# Fitting a minibinder to an ESAT-6-like protein

The starting design is a 65-residue helical minibinder that lies against the helices of an ESAT-6-like protein from Nocardiaceae.

Target: MGGELQVEVDRLREASRFAADRATAIRTELKKLDDTIGKELLVDGWQGRAASAYDESWLEWKHGAETIIAALEESSVNLAETATRYESRDSTNRDAISGLTGLDLP

Starting binder: SKKLLRAMLSILREIVEAVGGPGVEEAEVDEAEERLDEIEDGDDEAVEALLPAYNSILRRIARRL

Predicted starting complex, target first:
């Protein structure tokens, strides 16, 4: 009975950690690339007609990548919160629902 | 520069792998890598033509999330 809930909680936490680890790895690589492009624009820059068009496409690409990284981070948080909710629901059921009757709501 | 485009493509592949889903985006990244391999360094026109494909893949992924 509790084993099936614990398996689900474990899967949620594993997925949460996977998403967080991937987001961190991708963000690190994106930062390295962003720093590299910044140095080339400052020192050498992109030469010729393509420089301005490349700059706009790069900014669009970077924004899209940042949006996806943020979504991965949000998924990680949501998965961890869902796992915690499952654990809390199980704990609350065992302890009876009694601790909230005397509290002011936030 | 082809090196910068390859670095961008590498990150794009990591994104595709992390997000998962249908293999269409993975195939598109593979195709983009083939196109990149064919581009001669300094061919500004070819470099500009490849960037919309990168952005198209990213945009599709972002819409699904």

The binder's first helix runs along target Ile26, Leu33 and Ile37, and its third follows target Tyr54, Glu60 and Ile68. Both meet target Trp61. All structures and binding changes here are computed predictions, not observations.

Each mutant carries replacements in the binder and is compared with the reference, the best design so far.

## 1. M8I, L51A, Y54A

Q: Binder Met8 touches target Leu33, Trp58 and Trp61; binder Leu51 meets target Tyr54 and Ser57; binder Tyr54 rests on target Trp61. Would M8I, L51A and Y54A loosen the grip?

A: Yes, the predicted grip loosens greatly, and no reliable pose emerges. The alanines probably remove useful packing, though no replacement is tested alone.

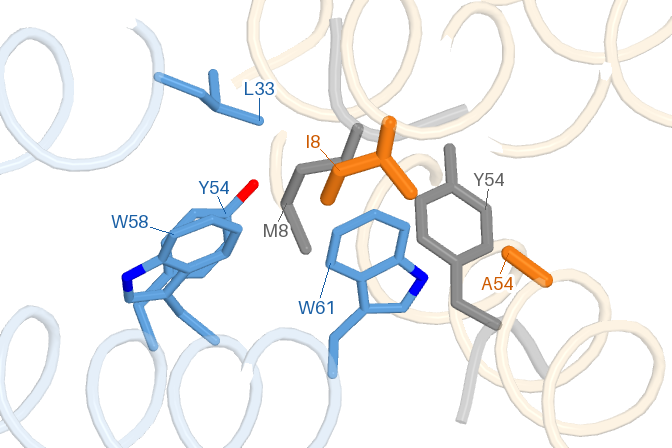
M8I and Y54A beside target Leu33, Tyr54, Trp58 and Trp61, with old side chains gray, new ones orange and target residues blue. Dashes in these pictures mark polar contacts in a single prediction; the discussion ignores those that don't recur across predictions.

## 2. S1A, E14I, D44E

Q: Binder Ser1 has no stable contact, while Glu14 touches target Ile26 and Asp44 target Ala50. How does binding compare after S1A, E14I and D44E?

A: It is predicted to be worse. Ala1 reaches target Trp46 and Ile14 keeps Ile26, but Glu44 leaves Ala50. Binder Ile15 loses target Ala65 and binder Tyr54 loses target Trp61, which may outweigh the gains.

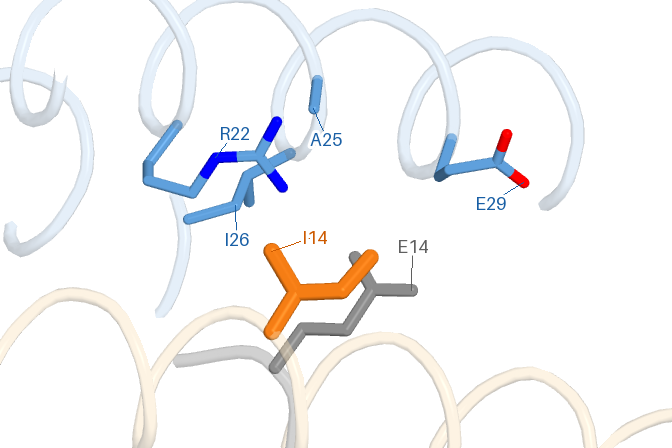
E14I near target Arg22, Ala25, Ile26 and Glu29.

## 3. I11W, V47L, R59H

Q: Binder Ile11 sits among target Glu29, Leu30, Leu33 and Trp61. Binder Val47 touches target Tyr54, and Arg59 forms a salt bridge with target Glu60. Is the I11W, V47L, R59H mutant better, worse or the same?

A: Far worse, by prediction, with no dependable placement. Tryptophan may overfill its site, and the shorter, mostly neutral histidine is a poor substitute in a salt bridge.

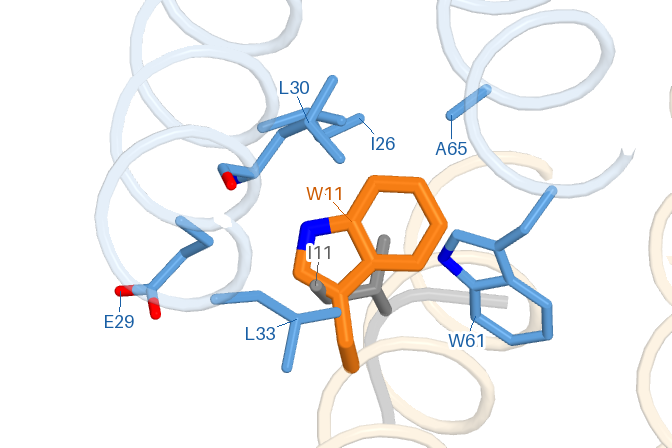
I11W among target Glu29, Leu30, Leu33 and Trp61.

## 4. N55R

Q: Binder Asn55 lies against target Glu60 and Trp61, hydrogen-bonding to the latter's backbone. Does N55R improve recognition?

A: No, predicted recognition worsens sharply, and the pose becomes uncertain. Arginine is probably too long to reproduce asparagine's close fit to the backbone.

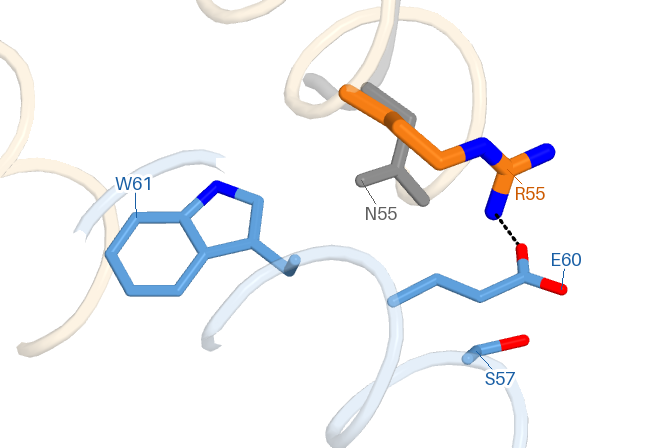
N55R beside target Ser57, Glu60 and Trp61.

## 5. I11F

Q: If I11F changes the binder side chain between target Glu29, Leu30, Leu33 and Trp61, does binding go down?

A: Yes, predicted binding drops steeply, leaving no convincing pose. Phenylalanine is hydrophobic too, so the likely problem is fitting a broad, rigid ring there.

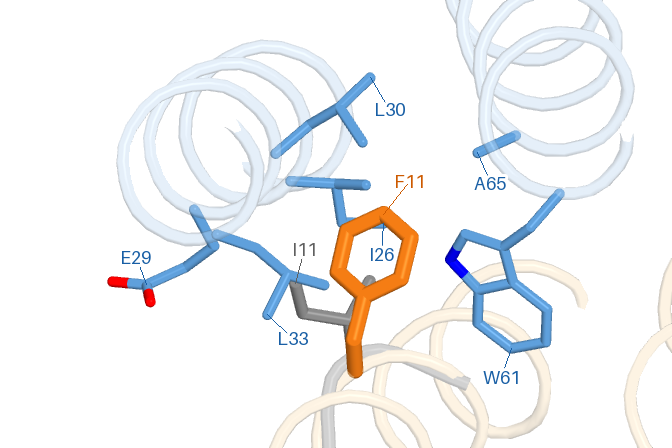
I11F among target Glu29, Leu30, Leu33 and Trp61.

## 6. S1N, L4V, I15F

Q: Binder Ser1 lacks a steady partner, Leu4 touches target Ile37 and Trp46, and Ile15 meets target Ile26, Ala65 and Ile68. Would S1N, L4V and I15F cost grip?

A: Yes, the modelled grip loosens. Asn1 reaches target Trp46, Val4 trades it for target Tyr54, and Phe15 adds target Ile69. However, the binder's Arg59 salt bridge and Tyr54 packing disappear, suggesting that its third helix shifts.

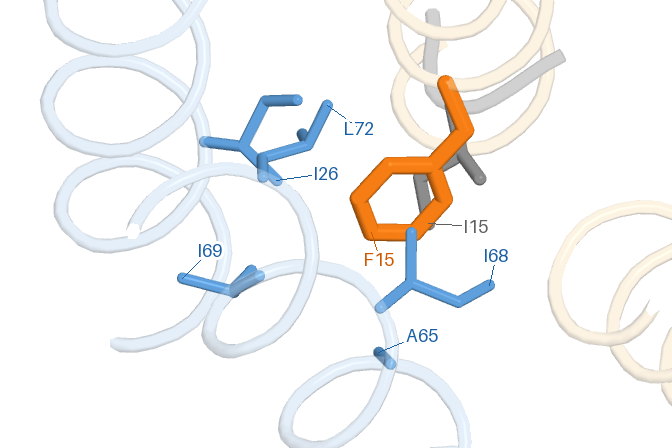
I15F near target Ile26, Ala65, Ile68 and Ile69.

## 7. R59L

Q: Binder Arg59 pairs with target Glu60. Following R59L, how does binding compare with the reference?

A: It is predicted to be much worse. Leucine finds no lasting partner, binder Asn55 loses target Glu60, and binder Tyr54 loses target Trp61. The charge pair apparently helps hold this stretch in place.

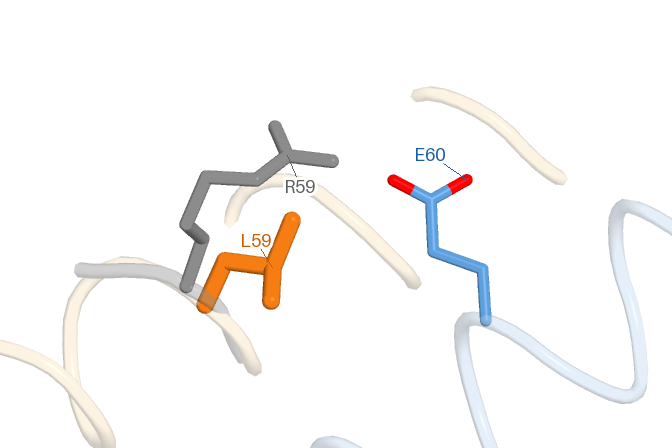
R59L opposite target Glu60.

## 8. V47L

Q: Binder Val47 rests against target Tyr54. With V47L alone, is binding better, worse or the same?

A: Better, by prediction, and this mutant becomes the reference. Leu47 has no steady target contact, so contacts do not explain the gain. Leucine favors helices more than valine does and may steady the binder, a benefit presumably overwhelmed by the other replacements in mutant 3.

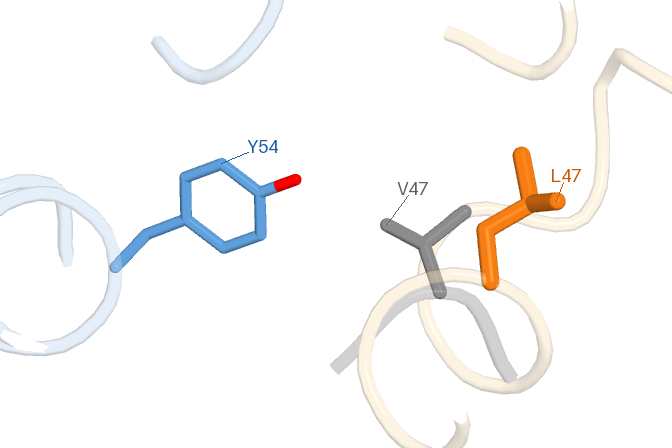
V47L near target Tyr54.

## 9. L4V

Q: Binder Leu4 touches target Ile37 and Trp46. Does L4V improve recognition?

A: No, predicted recognition is about the same, and the reference stays. Val4 keeps Ile37 but loses Trp46. Binder Lys3 gains a salt bridge to target Glu40 and binder Ala7 meets target Leu33, perhaps compensating.

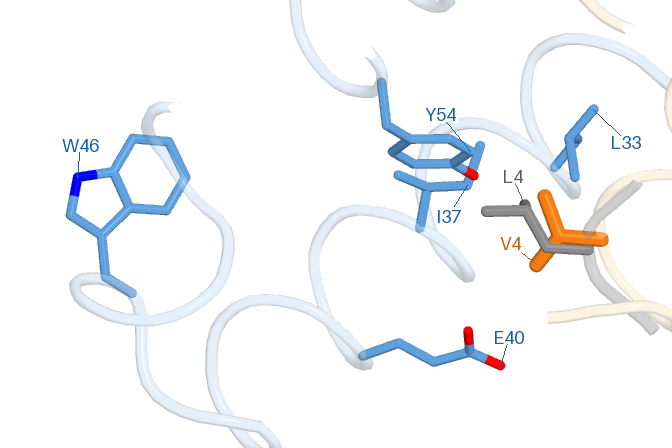
L4V near target Ile37, Glu40 and Trp46.

## 10. I11L, L12R, A62I

Q: Binder Ile11 contacts target Glu29, Leu33 and Trp61, while Leu12 grazes target Trp61 and Ala62 grazes target Ile68. Do I11L, L12R and A62I lower binding?

A: Yes, computed binding falls heavily, with no trustworthy pose. A changed shape at position 11 or a charge beside the hydrophobic interface could be responsible, but the effects cannot be separated.

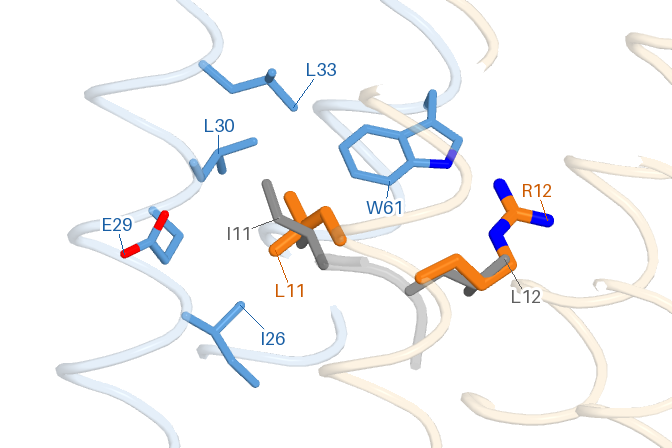
I11L and L12R near target Glu29, Leu33 and Trp61.

## 11. M8F, E45G, A62V

Q: Binder Met8 contacts target Leu33, Trp58 and Trp61, Glu45 has no regular partner, and Ala62 brushes target Ile68. Would M8F, E45G and A62V weaken the grip?

A: Yes, the predicted grip is far weaker. Phe8 adds target Ile37 and Val62 meets target Gly64, Thr67 and Ile68, yet binder Tyr54 loses target Trp61. The ring may crowd the interface, and glycine may destabilize its helix.

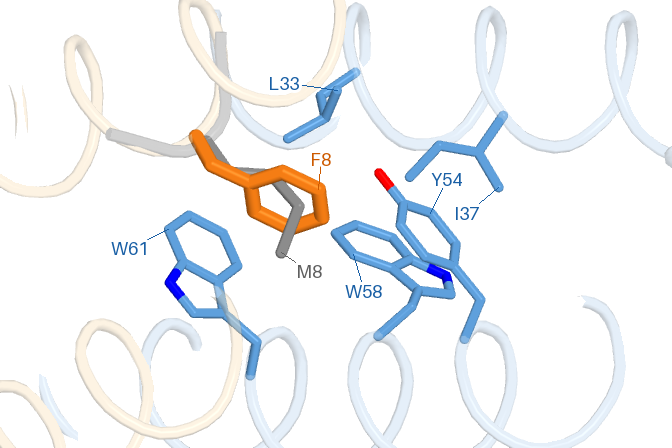
M8F among target Leu33, Ile37, Trp58 and Trp61.

## 12. E14T, Y54N, N55D

Q: Binder Glu14 touches target Ile26 and binder Tyr54 touches target Trp61. Binder Asn55 hydrogen-bonds to the backbone of target Ser57 and Trp61. How does binding compare after E14T, Y54N and N55D?

A: It is modelled as much worse. Thr14 keeps Ile26 and Asn54 hydrogen-bonds to Trp61, but Asp55 loses the backbone bonds. Aspartate lacks asparagine's side-chain hydrogen-bond donor and may also repel target Glu60.

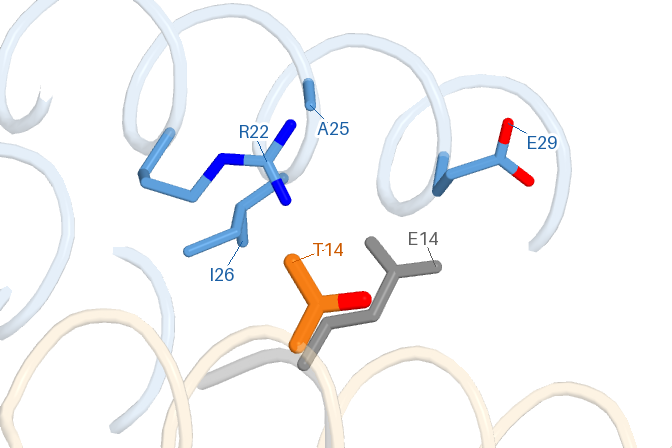
E14T near target Arg22, Ala25, Ile26 and Glu29.

## 13. L4I, E48Q, A62V

Q: Binder Leu4 touches target Ile37 and Trp46. Binder Glu48 pairs with target Arg49 and rests on target Tyr54, while Ala62 skims target Ile68. Is the L4I, E48Q, A62V mutant better, worse or the same?

A: Better, by prediction, and all three replacements enter the reference. Ile4 keeps only Ile37, Gln48 keeps Tyr54 without the salt bridge, and Val62 settles against target Thr67 and Ile68. Valine may fill spare room, but it also appears in the much poorer mutant 11 and cannot be credited alone.

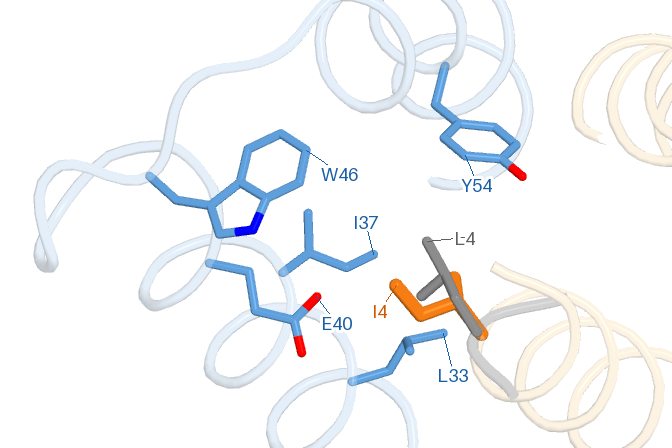
L4I near target Leu33, Ile37 and Trp46.

## 14. L51Q, L58N, I61L

Q: Binder Leu51 meets target Tyr54 and Ser57, Leu58 meets target Trp61 and Gly64, and Ile61 meets target Ile68. Do L51Q, L58N and I61L improve recognition?

A: No, predicted recognition is far worse. Those contacts persist, and Gln51 and Asn58 add hydrogen bonds to target Ser57 and the Trp61 backbone, respectively. These probably fail to repay the cost of burying polar groups where leucines sat.

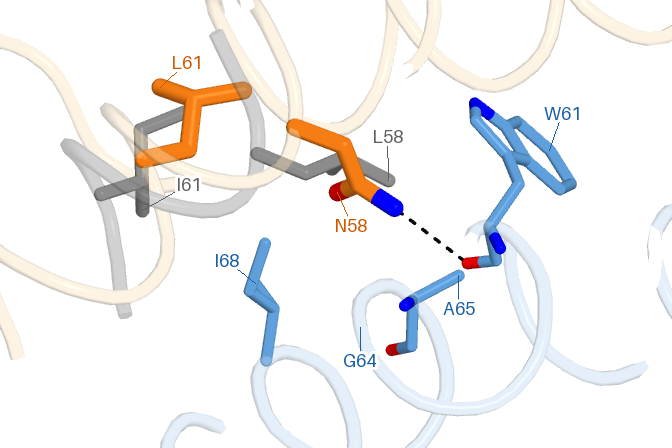
L58N and I61L beside target Trp61, Gly64 and Ile68.

## 15. N55R

Q: Binder Asn55 still bonds to the backbone of target Ser57 and Trp61. If N55R enters the current reference, does binding go down?

A: Yes, predicted binding drops sharply. Arg55 forms a salt bridge with target Glu60, but the backbone bonds vanish and binder Tyr54 loses target Trp61. As in mutant 4, arginine seems unable to match asparagine's compact fit.

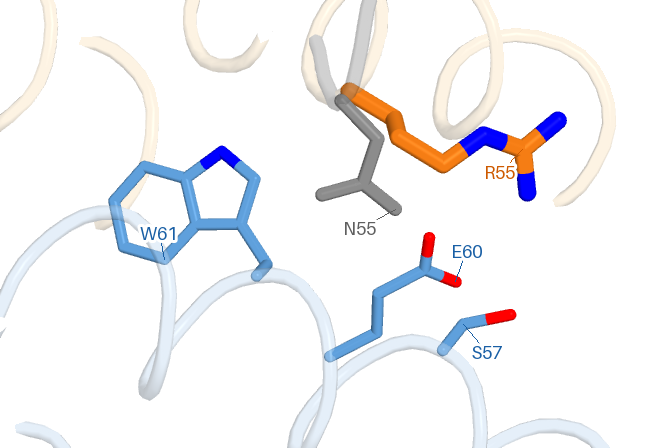
N55R beside target Ser57, Glu60 and Trp61.

## 16. L5W, V62L, L65M

Q: Binder Leu5 now has no consistent contact, Val62 touches target Thr67 and Ile68, and Leu65 touches target Ile68 and Ala71. Would L5W, V62L and L65M loosen the grip?

A: Yes, the computed grip loosens greatly. Trp5 reaches target Tyr54, while Leu62 and Met65 keep the same partners. The contacts leave this loss unexplained.

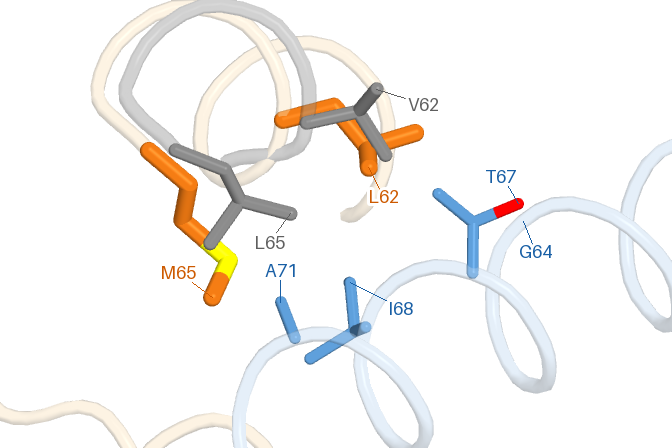
V62L and L65M near target Thr67, Ile68 and Ala71.

## 17. M8L

Q: Binder Met8 nestles against target Leu33, Trp58 and Trp61. How does binding compare following M8L?

A: It is predicted to be worse. Leu8 keeps those partners, but binder Tyr54 loses target Trp61. Methionine's flexible, unbranched chain probably fits between the tryptophans better.

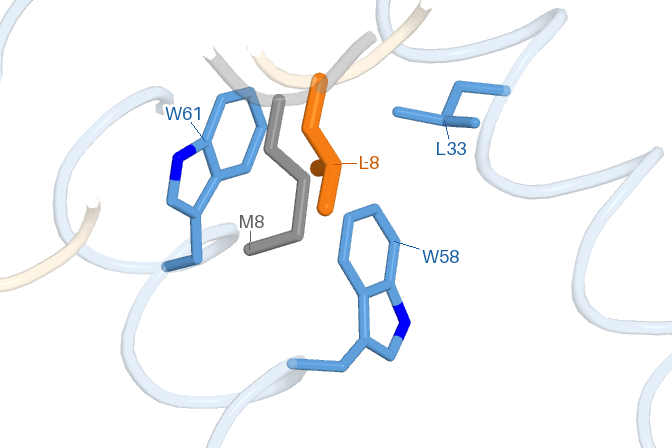
M8L among target Leu33, Trp58 and Trp61.

## 18. M8I, A18W, Y54W

Q: Binder Met8 touches target Leu33, Trp58 and Trp61, Ala18 touches target Arg22 and Leu72, and binder Tyr54 touches target Trp61. Is the M8I, A18W, Y54W mutant better, worse or the same?

A: Far worse, by prediction. Ile8 keeps its partners and Trp18 spreads onto target Ala19, Ala23 and Ile26, but Trp54 only brushes target Trp61. The added bulk may disturb how the helices sit.

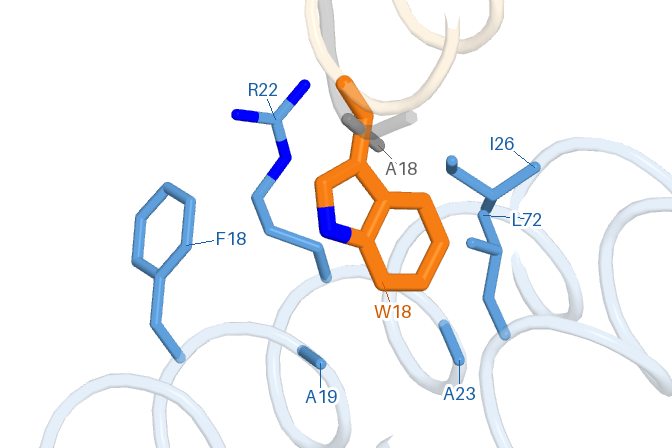
A18W near target Ala19, Arg22, Ile26 and Leu72.

## The final design

The best design is mutant 13, carrying L4I, V47L, E48Q and A62V. Its interface is confidently modelled, and its predicted binding is far better than the starting design's.

Final binder: SKKILRAMLSILREIVEAVGGPGVEEAEVDEAEERLDEIEDGDDEALQALLPAYNSILRRIVRRL

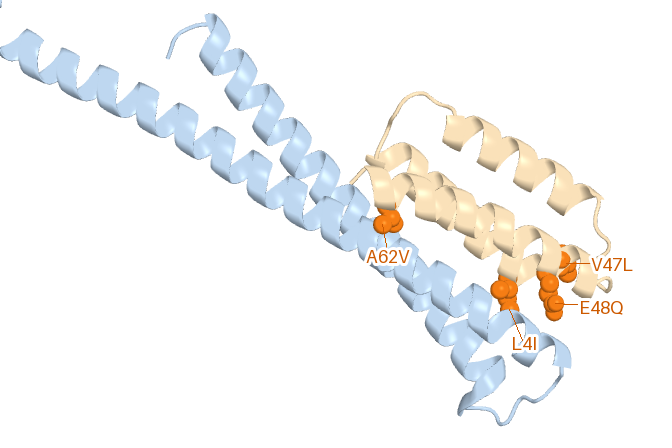
The final complex, with the target pale blue, the binder pale orange and side chains that differ from the start as orange spheres.

## What this target wants

The predictions favor closely fitted hydrophobic side chains around target Leu33, Trp58 and Trp61: flexible methionine at binder position 8 and isoleucine at 11. Binder Tyr54 also rests on target Trp61, a contact that many poorer mutants lose.

They also favor specific polar partners: binder Asn55 for the backbone of target Ser57 and Trp61, and binder Arg59 for target Glu60. Replacing either alone is predicted to be very costly.

Evidence from combined replacements, which is less direct, supports leucines at binder positions 51 and 58, and aliphatic residues at 15, 61, 62 and 65 around target Ile68. Binder position 4 accepts leucine, valine or isoleucine against target Ile37, and position 47 prefers leucine to valine despite making no steady contact.

The predictions argue against aromatic rings at binder position 11 and, more tentatively, against extra bulk at 8, 15 and 18 or polar substitutes for the interface leucines. Added contacts and hydrogen bonds often accompany worse predicted binding here, so preserving the fit around target Trp61 appears to matter more than touching more of the target.